Client: My target is haloacetate dehalogenase H-1 from Pseudomonadota: MNTISGQGADPVLPATAVQPFPAGFRTQNIPVKGVALYVRTGGEGPAVVLLHGYGETGDMWAPLAAELARDHTVIAPDLRGMGLTSRPEGNYDKKTQGHDIAGMLDALQIDRADLVTHDIGKMVGYAFAVQYPERVTRFVIMDAPLPGIGP

My starting design is a 71-residue minibinder: QKYYEKRLAELEKERKKIVKDLGEENAHKVIIIPPEGLKPIDDKDPDERFIEIARKFYREMVKEYLKEKNQ

The two are predicted to dock like this:
Amino acid sequence: MNTISGQGADPVLPATAVQPFPAGFRTQNIPVKGVALYVRTGGEGPAVVLLHGYGETGDMWAPLAAELARDHTVIAPDLRGMGLTSRPEGNYDKKTQGHDIAGMLDALQIDRADLVTHDIGKMVGYAFAVQYPERVTRFVIMDAPLPGIGP
Amino acid sequence: QKYYEKRLAELEKERKKIVKDLGEENAHKVIIIPPEGLKPIDDKDPDERFIEIARKFYREMVKEYLKEKNQ
């Protein structure tokens, strides 16, 4: 997975489907208890939340977000303490991060959503689903490809 | 290969744990996309397009990781 934007990347790009976040996505900072979540939203229809892994941000989802936004409301936050989201000194337990997702959905006036999760995003999604099972329509887990890949 | 088989077994155990914690009535909500083009576990979701798009994305993500690590 590519690292942060602004890096001195090689001029040769891979031929894969990695792309910037689609036109029509907007970004906003959503205050939840203790942090301001950096959130990308786009599309219309049933909601899907994309939860990134360790060492990544919501940017990892760009190709998936492009496809899903055709018929879903896609929501891709940076998790607490990562990417452009606030970095508080404490409160990084998964129960708290599960509450972050609930607060985000409340601010967006979204009652229920699918979750698509990878790596540490799986743990956040699990915490959210256990605490708010009625708010989850599907809990989709994508595992890390190999041990030691990424962050 | 052996890595994929071991990982799939671990994911199956993880799925069962999640289902146990959420309750059996929520079992149909928990979907695992395996790392290498394997069919998702318990894939009876009516939104088949959603699952296929997610599977395709995951396959491409794995290809990118392997290129970076196996060059």

How does it sit?

Consultant: All structures and binding effects here come from computation, not measurement. The binder's strand, through Ile31 and Ile33, pairs with the target's strand at Phe139 and Ile141. On one side, helix 1 lays Ile18 against target Tyr126 and Phe139. On the other, helix 3 sets Phe50 and Phe57 against largely nonpolar patches.

Client: Is the Phe50→Thr variant a stronger binder than the starting design?

Consultant: No, it is predicted to be weaker. Phe50 nestles among target Val48, Leu68, His72, Asp114, Val116, Arg138 and Val140. Threonine is probably too small to fill that space, and the binder has no reliable placement.

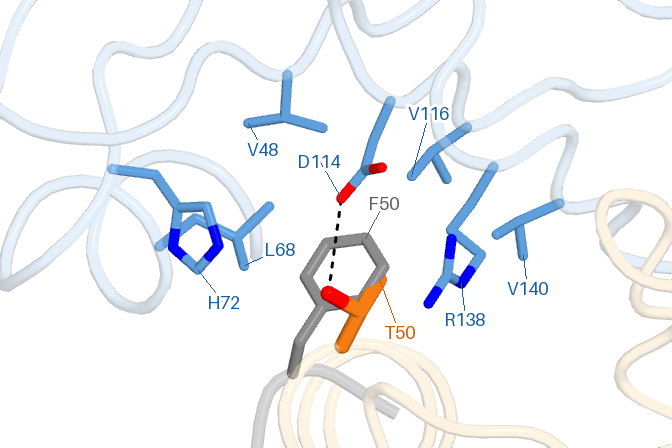
Phe50→Thr near target Val48, Leu68 and Val116, with the old side chain gray, the new one orange and target residues blue. Throughout, dashed lines are the polar contacts of just the one model drawn; the discussion ignores those that don't recur across predictions.

Client: What does Tyr3→Ile, in helix 1, do to binding?

Consultant: Nothing notable; predicted binding holds steady. Tyrosine rests on target Pro145, Leu146 and Pro147, whereas isoleucine only grazes Pro145, so those contacts seem dispensable. The starting design remains the current lead.

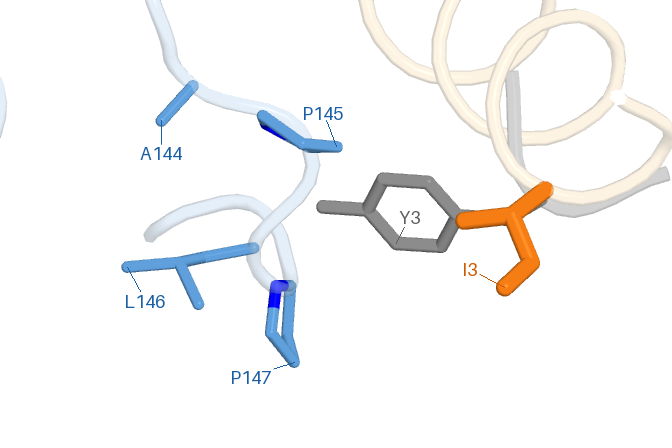
Tyr3→Ile beside target Pro145, Leu146 and Pro147.

Client: Is it fair to say Lys29→Pro/Lys39→Ile/Asp45→Glu/Arg59→Lys outperforms the current lead?

Consultant: No, it underperforms in the predictions, with no dependable pose. In helix 2, Lys29 makes a backbone hydrogen bond with target Phe139, and proline lacks a backbone NH to donate. Loop residue Asp45 forms a salt bridge with target Arg138, while Lys39 and Arg59 have no lasting contacts. Proline is a plausible culprit, but it is not isolated.

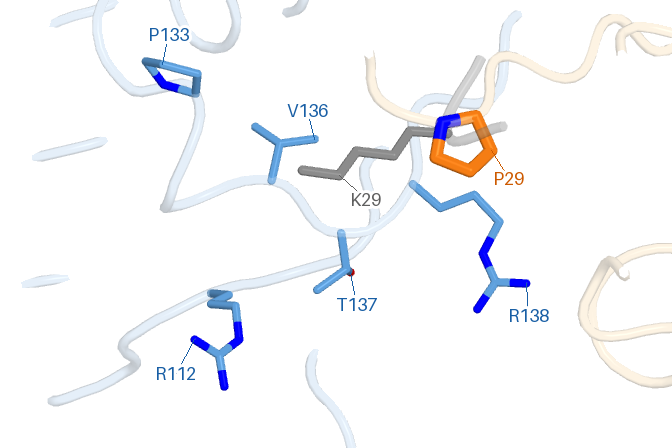
Lys29→Pro near target Val136, Thr137 and Arg138.

Client: Is binding lost with Pro35→Ser, in the loop after the strand?

Consultant: No, a gain is predicted, making this the current lead. Proline has no steady contact, but serine lies against target Ala144. Binder Ile33 adds a backbone hydrogen bond with target Asp143, although a few packing contacts elsewhere disappear. A more flexible loop may let the strand pairing extend.

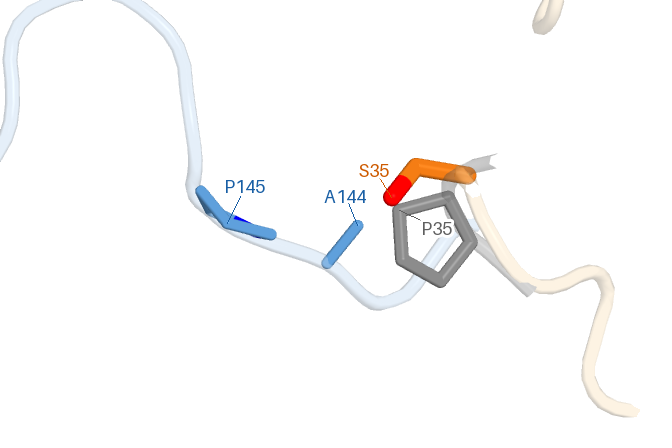
Pro35→Ser beside target Ala144 and Pro145.

Client: Would Ile31→Phe, in the strand, be a step backward?

Consultant: Yes, modelled binding worsens. Both residues touch target Arg138 and Val140 and keep the backbone pairing, so the contacts leave this unexplained. The rigid ring may fit less comfortably.

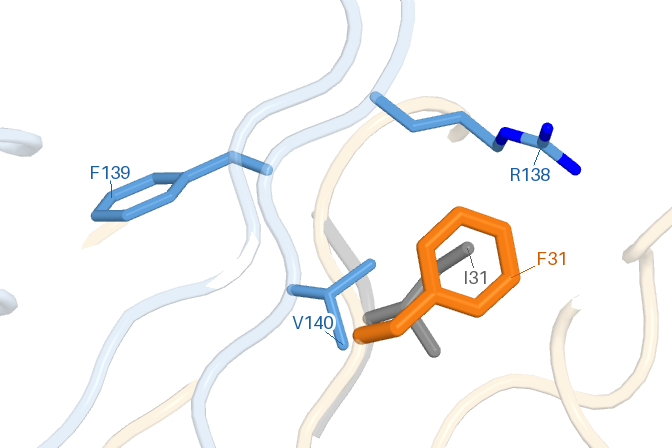
Ile31→Phe beside target Arg138, Phe139 and Val140.

Client: How does Phe57→His compare with the current lead in affinity?

Consultant: Its predicted affinity falls short. Phenylalanine contacts target Trp61, Pro63, Leu64 and Met142. Histidine picks up Glu67 but loses Trp61 and Met142, suggesting that a smaller, polar ring covers this greasy patch poorly.

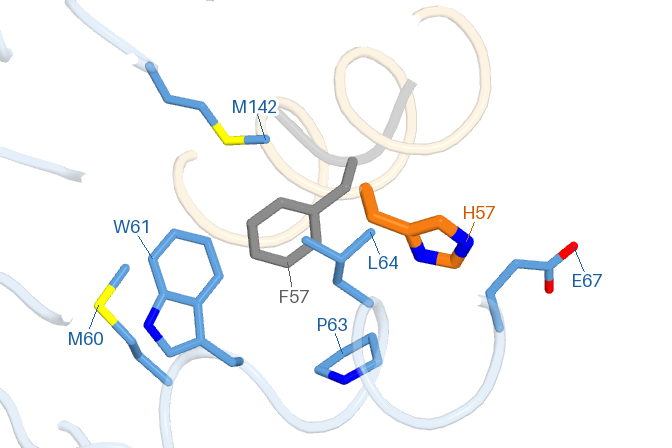
Phe57→His near target Trp61, Leu64, Glu67 and Met142.

Client: Is the Pro34→Glu variant a stronger binder than the current lead?

Consultant: No, it is expected to be weaker. Either loop residue merely brushes target Asp143, so the contacts say little. Glutamate might repel that aspartate, or the loop might need proline's stiffness here.

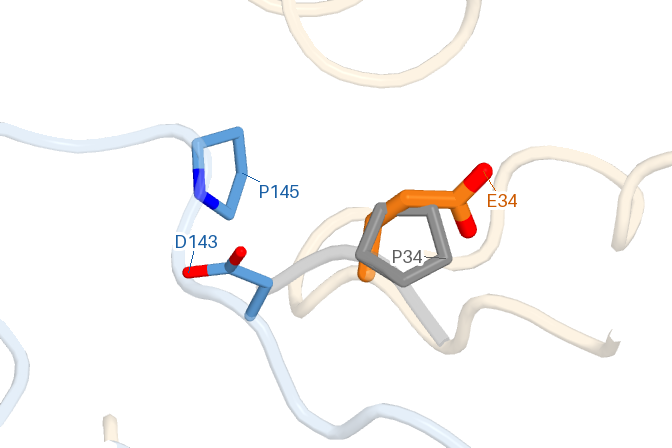
Pro34→Glu near target Asp143 and Pro145.

Client: What does Ile18→Glu do to binding?

Consultant: It greatly weakens predicted binding, and no convincing pose emerges. Isoleucine sits against the rings of target Tyr126 and Phe139. Burying a charge there probably costs water contacts that the rings cannot replace.

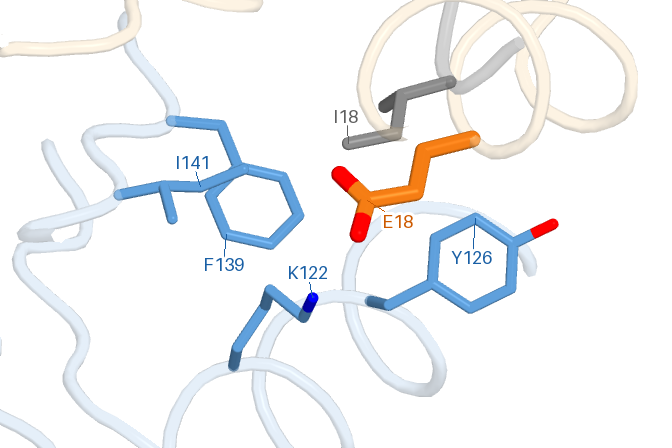
Ile18→Glu beside target Tyr126 and Phe139.

Client: Does Arg7→Val/Val30→Phe/Glu48→Gly/Phe50→Tyr outperform the current lead?

Consultant: No, it is predicted to underperform badly, and its placement is uncertain. In the lead, Arg7 and Val30 hardly reach the target, while loop residue Glu48 pairs with target Arg138. Glycine removes that charge, and tyrosine adds a hydroxyl in the Phe50 pocket. This variant cannot separate their effects.

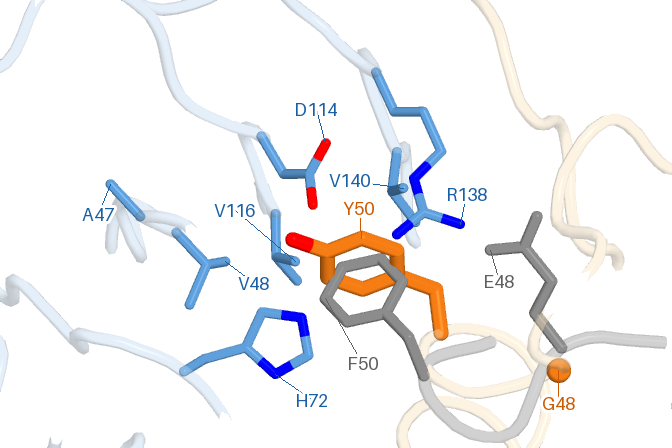
Phe50→Tyr/Glu48→Gly, laid onto the earlier design's pose, near target Val48, Val116 and Arg138.

Client: Is binding lost with Val30→Lys, in the strand?

Consultant: Yes, computed binding declines sharply, leaving no trustworthy pose. Valine only skims target Phe139, so direct contact hardly explains it. Its branched, nonpolar side chain may support the binder's own strand and fold.

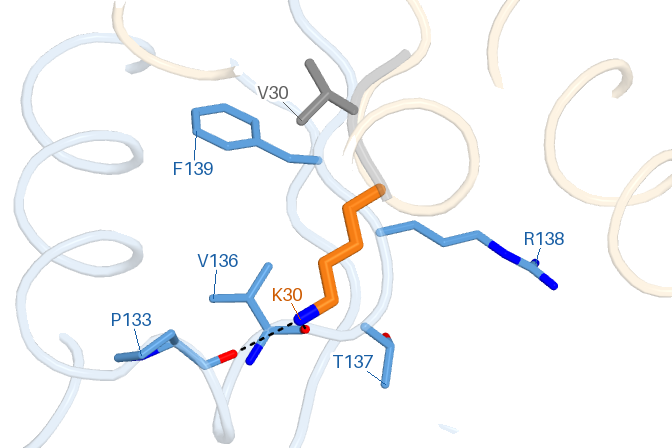
Val30→Lys near target Val136 and Phe139.

Client: Would Arg7→Ser/Asp21→Asn/Ile31→Glu/Ile51→Met be a step backward?

Consultant: Yes, a large one in the predictions, with no settled pose. Asp21 hydrogen-bonds to target Tyr126, Ile31 covers target Val140, and Arg7 and Ile51 make only glancing contact. A charge in place of Ile31 could disturb the packing, but any of these substitutions may contribute.

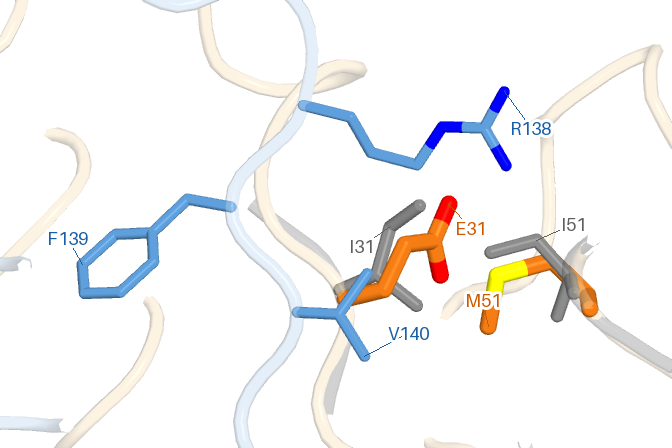
Ile31→Glu/Ile51→Met near target Arg138, Phe139 and Val140.

Client: How does Phe50→Tyr alone compare with the current lead?

Consultant: It falls far short in predicted affinity and has no reliable placement. The pocket around target Val48, Leu68 and Val116 apparently has no room or suitable partner for the added hydroxyl. Together with the threonine result, this suggests it needs both bulk and a nonpolar tip.

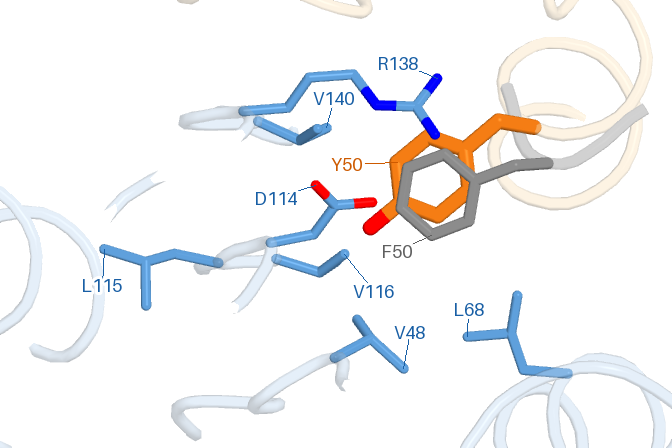
Phe50→Tyr near target Val48, Leu68, Asp114 and Val116.

Client: Is Arg7→Glu/Ile31→Met/Glu48→Val/Tyr58→Phe a stronger binder?

Consultant: No, it is predicted to be equivalent, so the lead stays. Glu7 meets target Pro145, and Met31 keeps isoleucine's contacts, while Val48 gives up the salt bridge to target Arg138. In helix 3, Phe58 loses tyrosine's hydrogen bond to the target's Ala144 backbone but adds packing against target His118 and Asp143. Gains and losses may cancel.

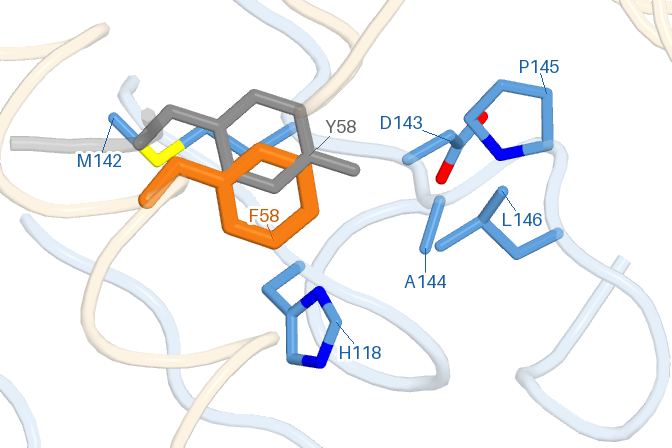
Tyr58→Phe near target His118, Met142 and Ala144.

Client: What does Ile53→Leu, in helix 3, do to binding?

Consultant: It strengthens predicted binding and becomes the current lead. Leucine keeps contact with target Glu67 but loses Leu68. Meanwhile, binder Arg49 gains a hydrogen bond to the Glu67 backbone and binder Phe57 reaches target Met60, though Tyr58 loses its bond to Ala144. Leucine suits helices better than isoleucine and may help this one settle.

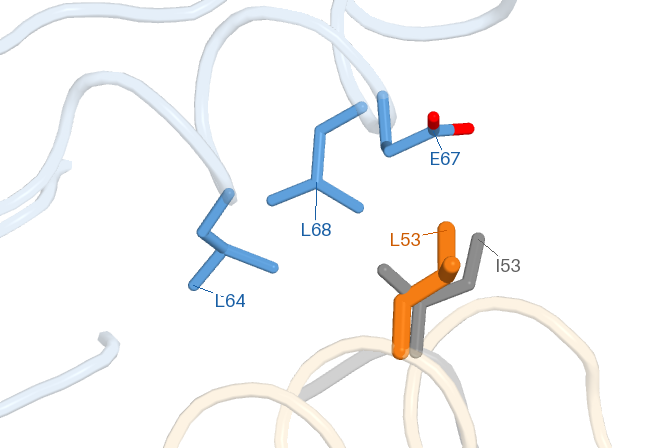
Ile53→Leu beside target Leu64, Glu67 and Leu68.

Client: Is it fair to say Leu11→Lys/Glu14→Lys/Ile31→Ser/Phe50→Thr outperforms the current lead?

Consultant: No, its computed binding is far poorer. Both helix 1 lysines form salt bridges with target Asp143, but Lys14 now faces a like charge in target Lys122, glutamate's former partner. Ser31 keeps only the backbone pairing, and Thr50 trades extensive packing for a hydrogen bond to target Asp114. The new polar contacts apparently cannot repay those combined losses.

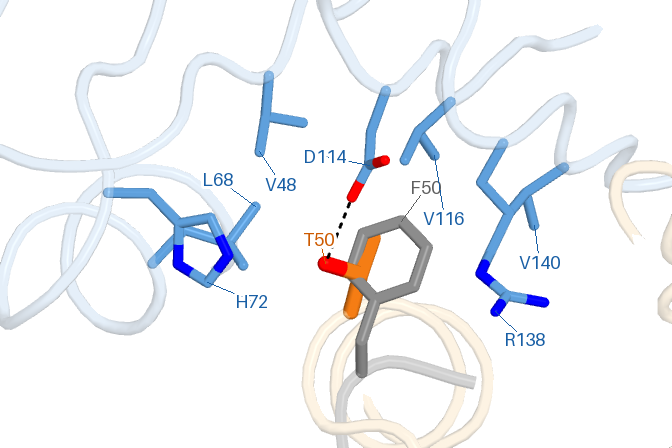
Phe50→Thr among target Val48, Leu68, Asp114 and Val116.

Client: Is binding lost with His28→Glu, in helix 2?

Consultant: Yes, predicted binding drops steeply. Neither residue has a steady target contact, so the interface offers no explanation. The charge might unsettle the binder just ahead of its strand.

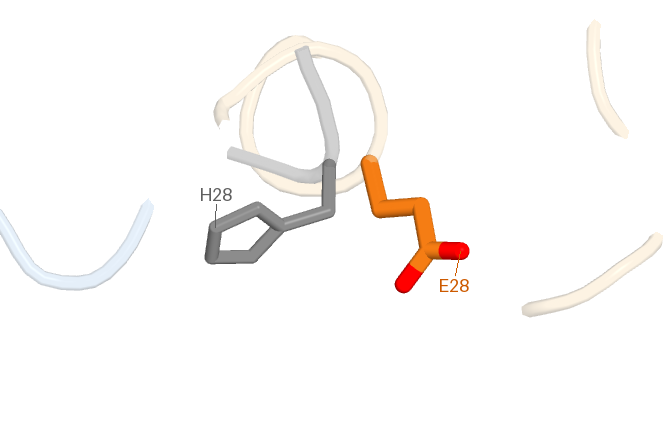
His28→Glu, with no target residue close enough to be drawn.

Client: Would Leu38→Glu/Asp42→Val/Tyr58→His/Lys69→Leu be a step backward?

Consultant: No, a predicted step forward, and it becomes the current lead. Loop positions 38 and 42 and helix position 69 have no lasting target contacts before or after. His58, like the lead's tyrosine, rests on target Met142 and hydrogen-bonds to the Asp143 backbone. Binder Glu14 no longer sits near that aspartate's like charge, which may help, but no single substitution can take the credit.

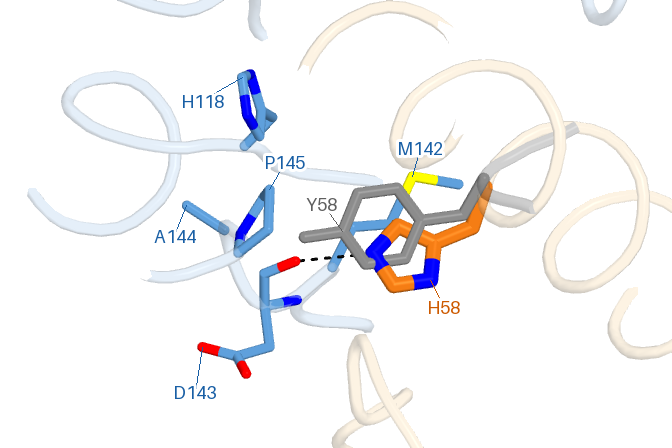
Tyr58→His beside target Met142 and Asp143.

Client: Which design comes out best overall?

Consultant: That one, with predicted binding far better than the start and a confidently modelled interface. It carries Pro35→Ser/Leu38→Glu/Asp42→Val/Ile53→Leu/Tyr58→His/Lys69→Leu: QKYYEKRLAELEKERKKIVKDLGEENAHKVIIIPSEGEKPIVDKDPDERFIELARKFHREMVKEYLKELNQ

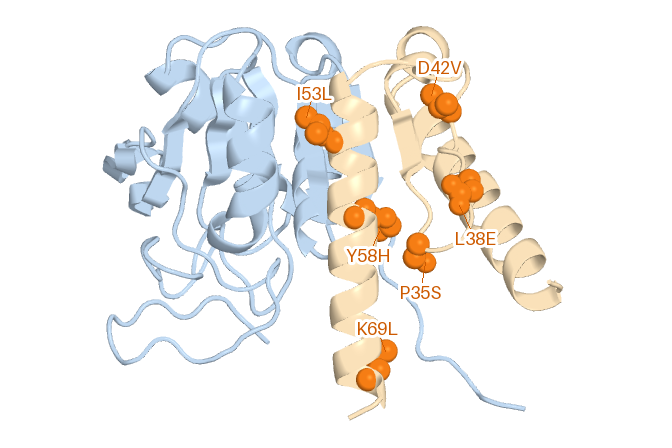
The final complex, with the target pale blue, the binder pale orange and side chains that differ from the start as orange spheres.

Client: So what does this target want from a binder?

Consultant: The predictions favor a strand paired with target Phe139 through Asp143, flanked by nonpolar anchors. On the binder, that means phenylalanine at 50 for the pocket around target Val48 and Val116, phenylalanine at 57 against target Trp61 and Met142, and isoleucine at 18 against target Tyr126 and Phe139. Position 31 suits isoleucine, or perhaps methionine. Serine at 35 and leucine at 53 each improve modelled binding, while position 58 appears to accept several aromatic rings.

They disfavor small or polar replacements at the anchors, even one added hydroxyl at 50, and phenylalanine at 31. They also favor keeping His28, Val30 and Pro34, where new charges lower predicted binding despite little or no direct contact.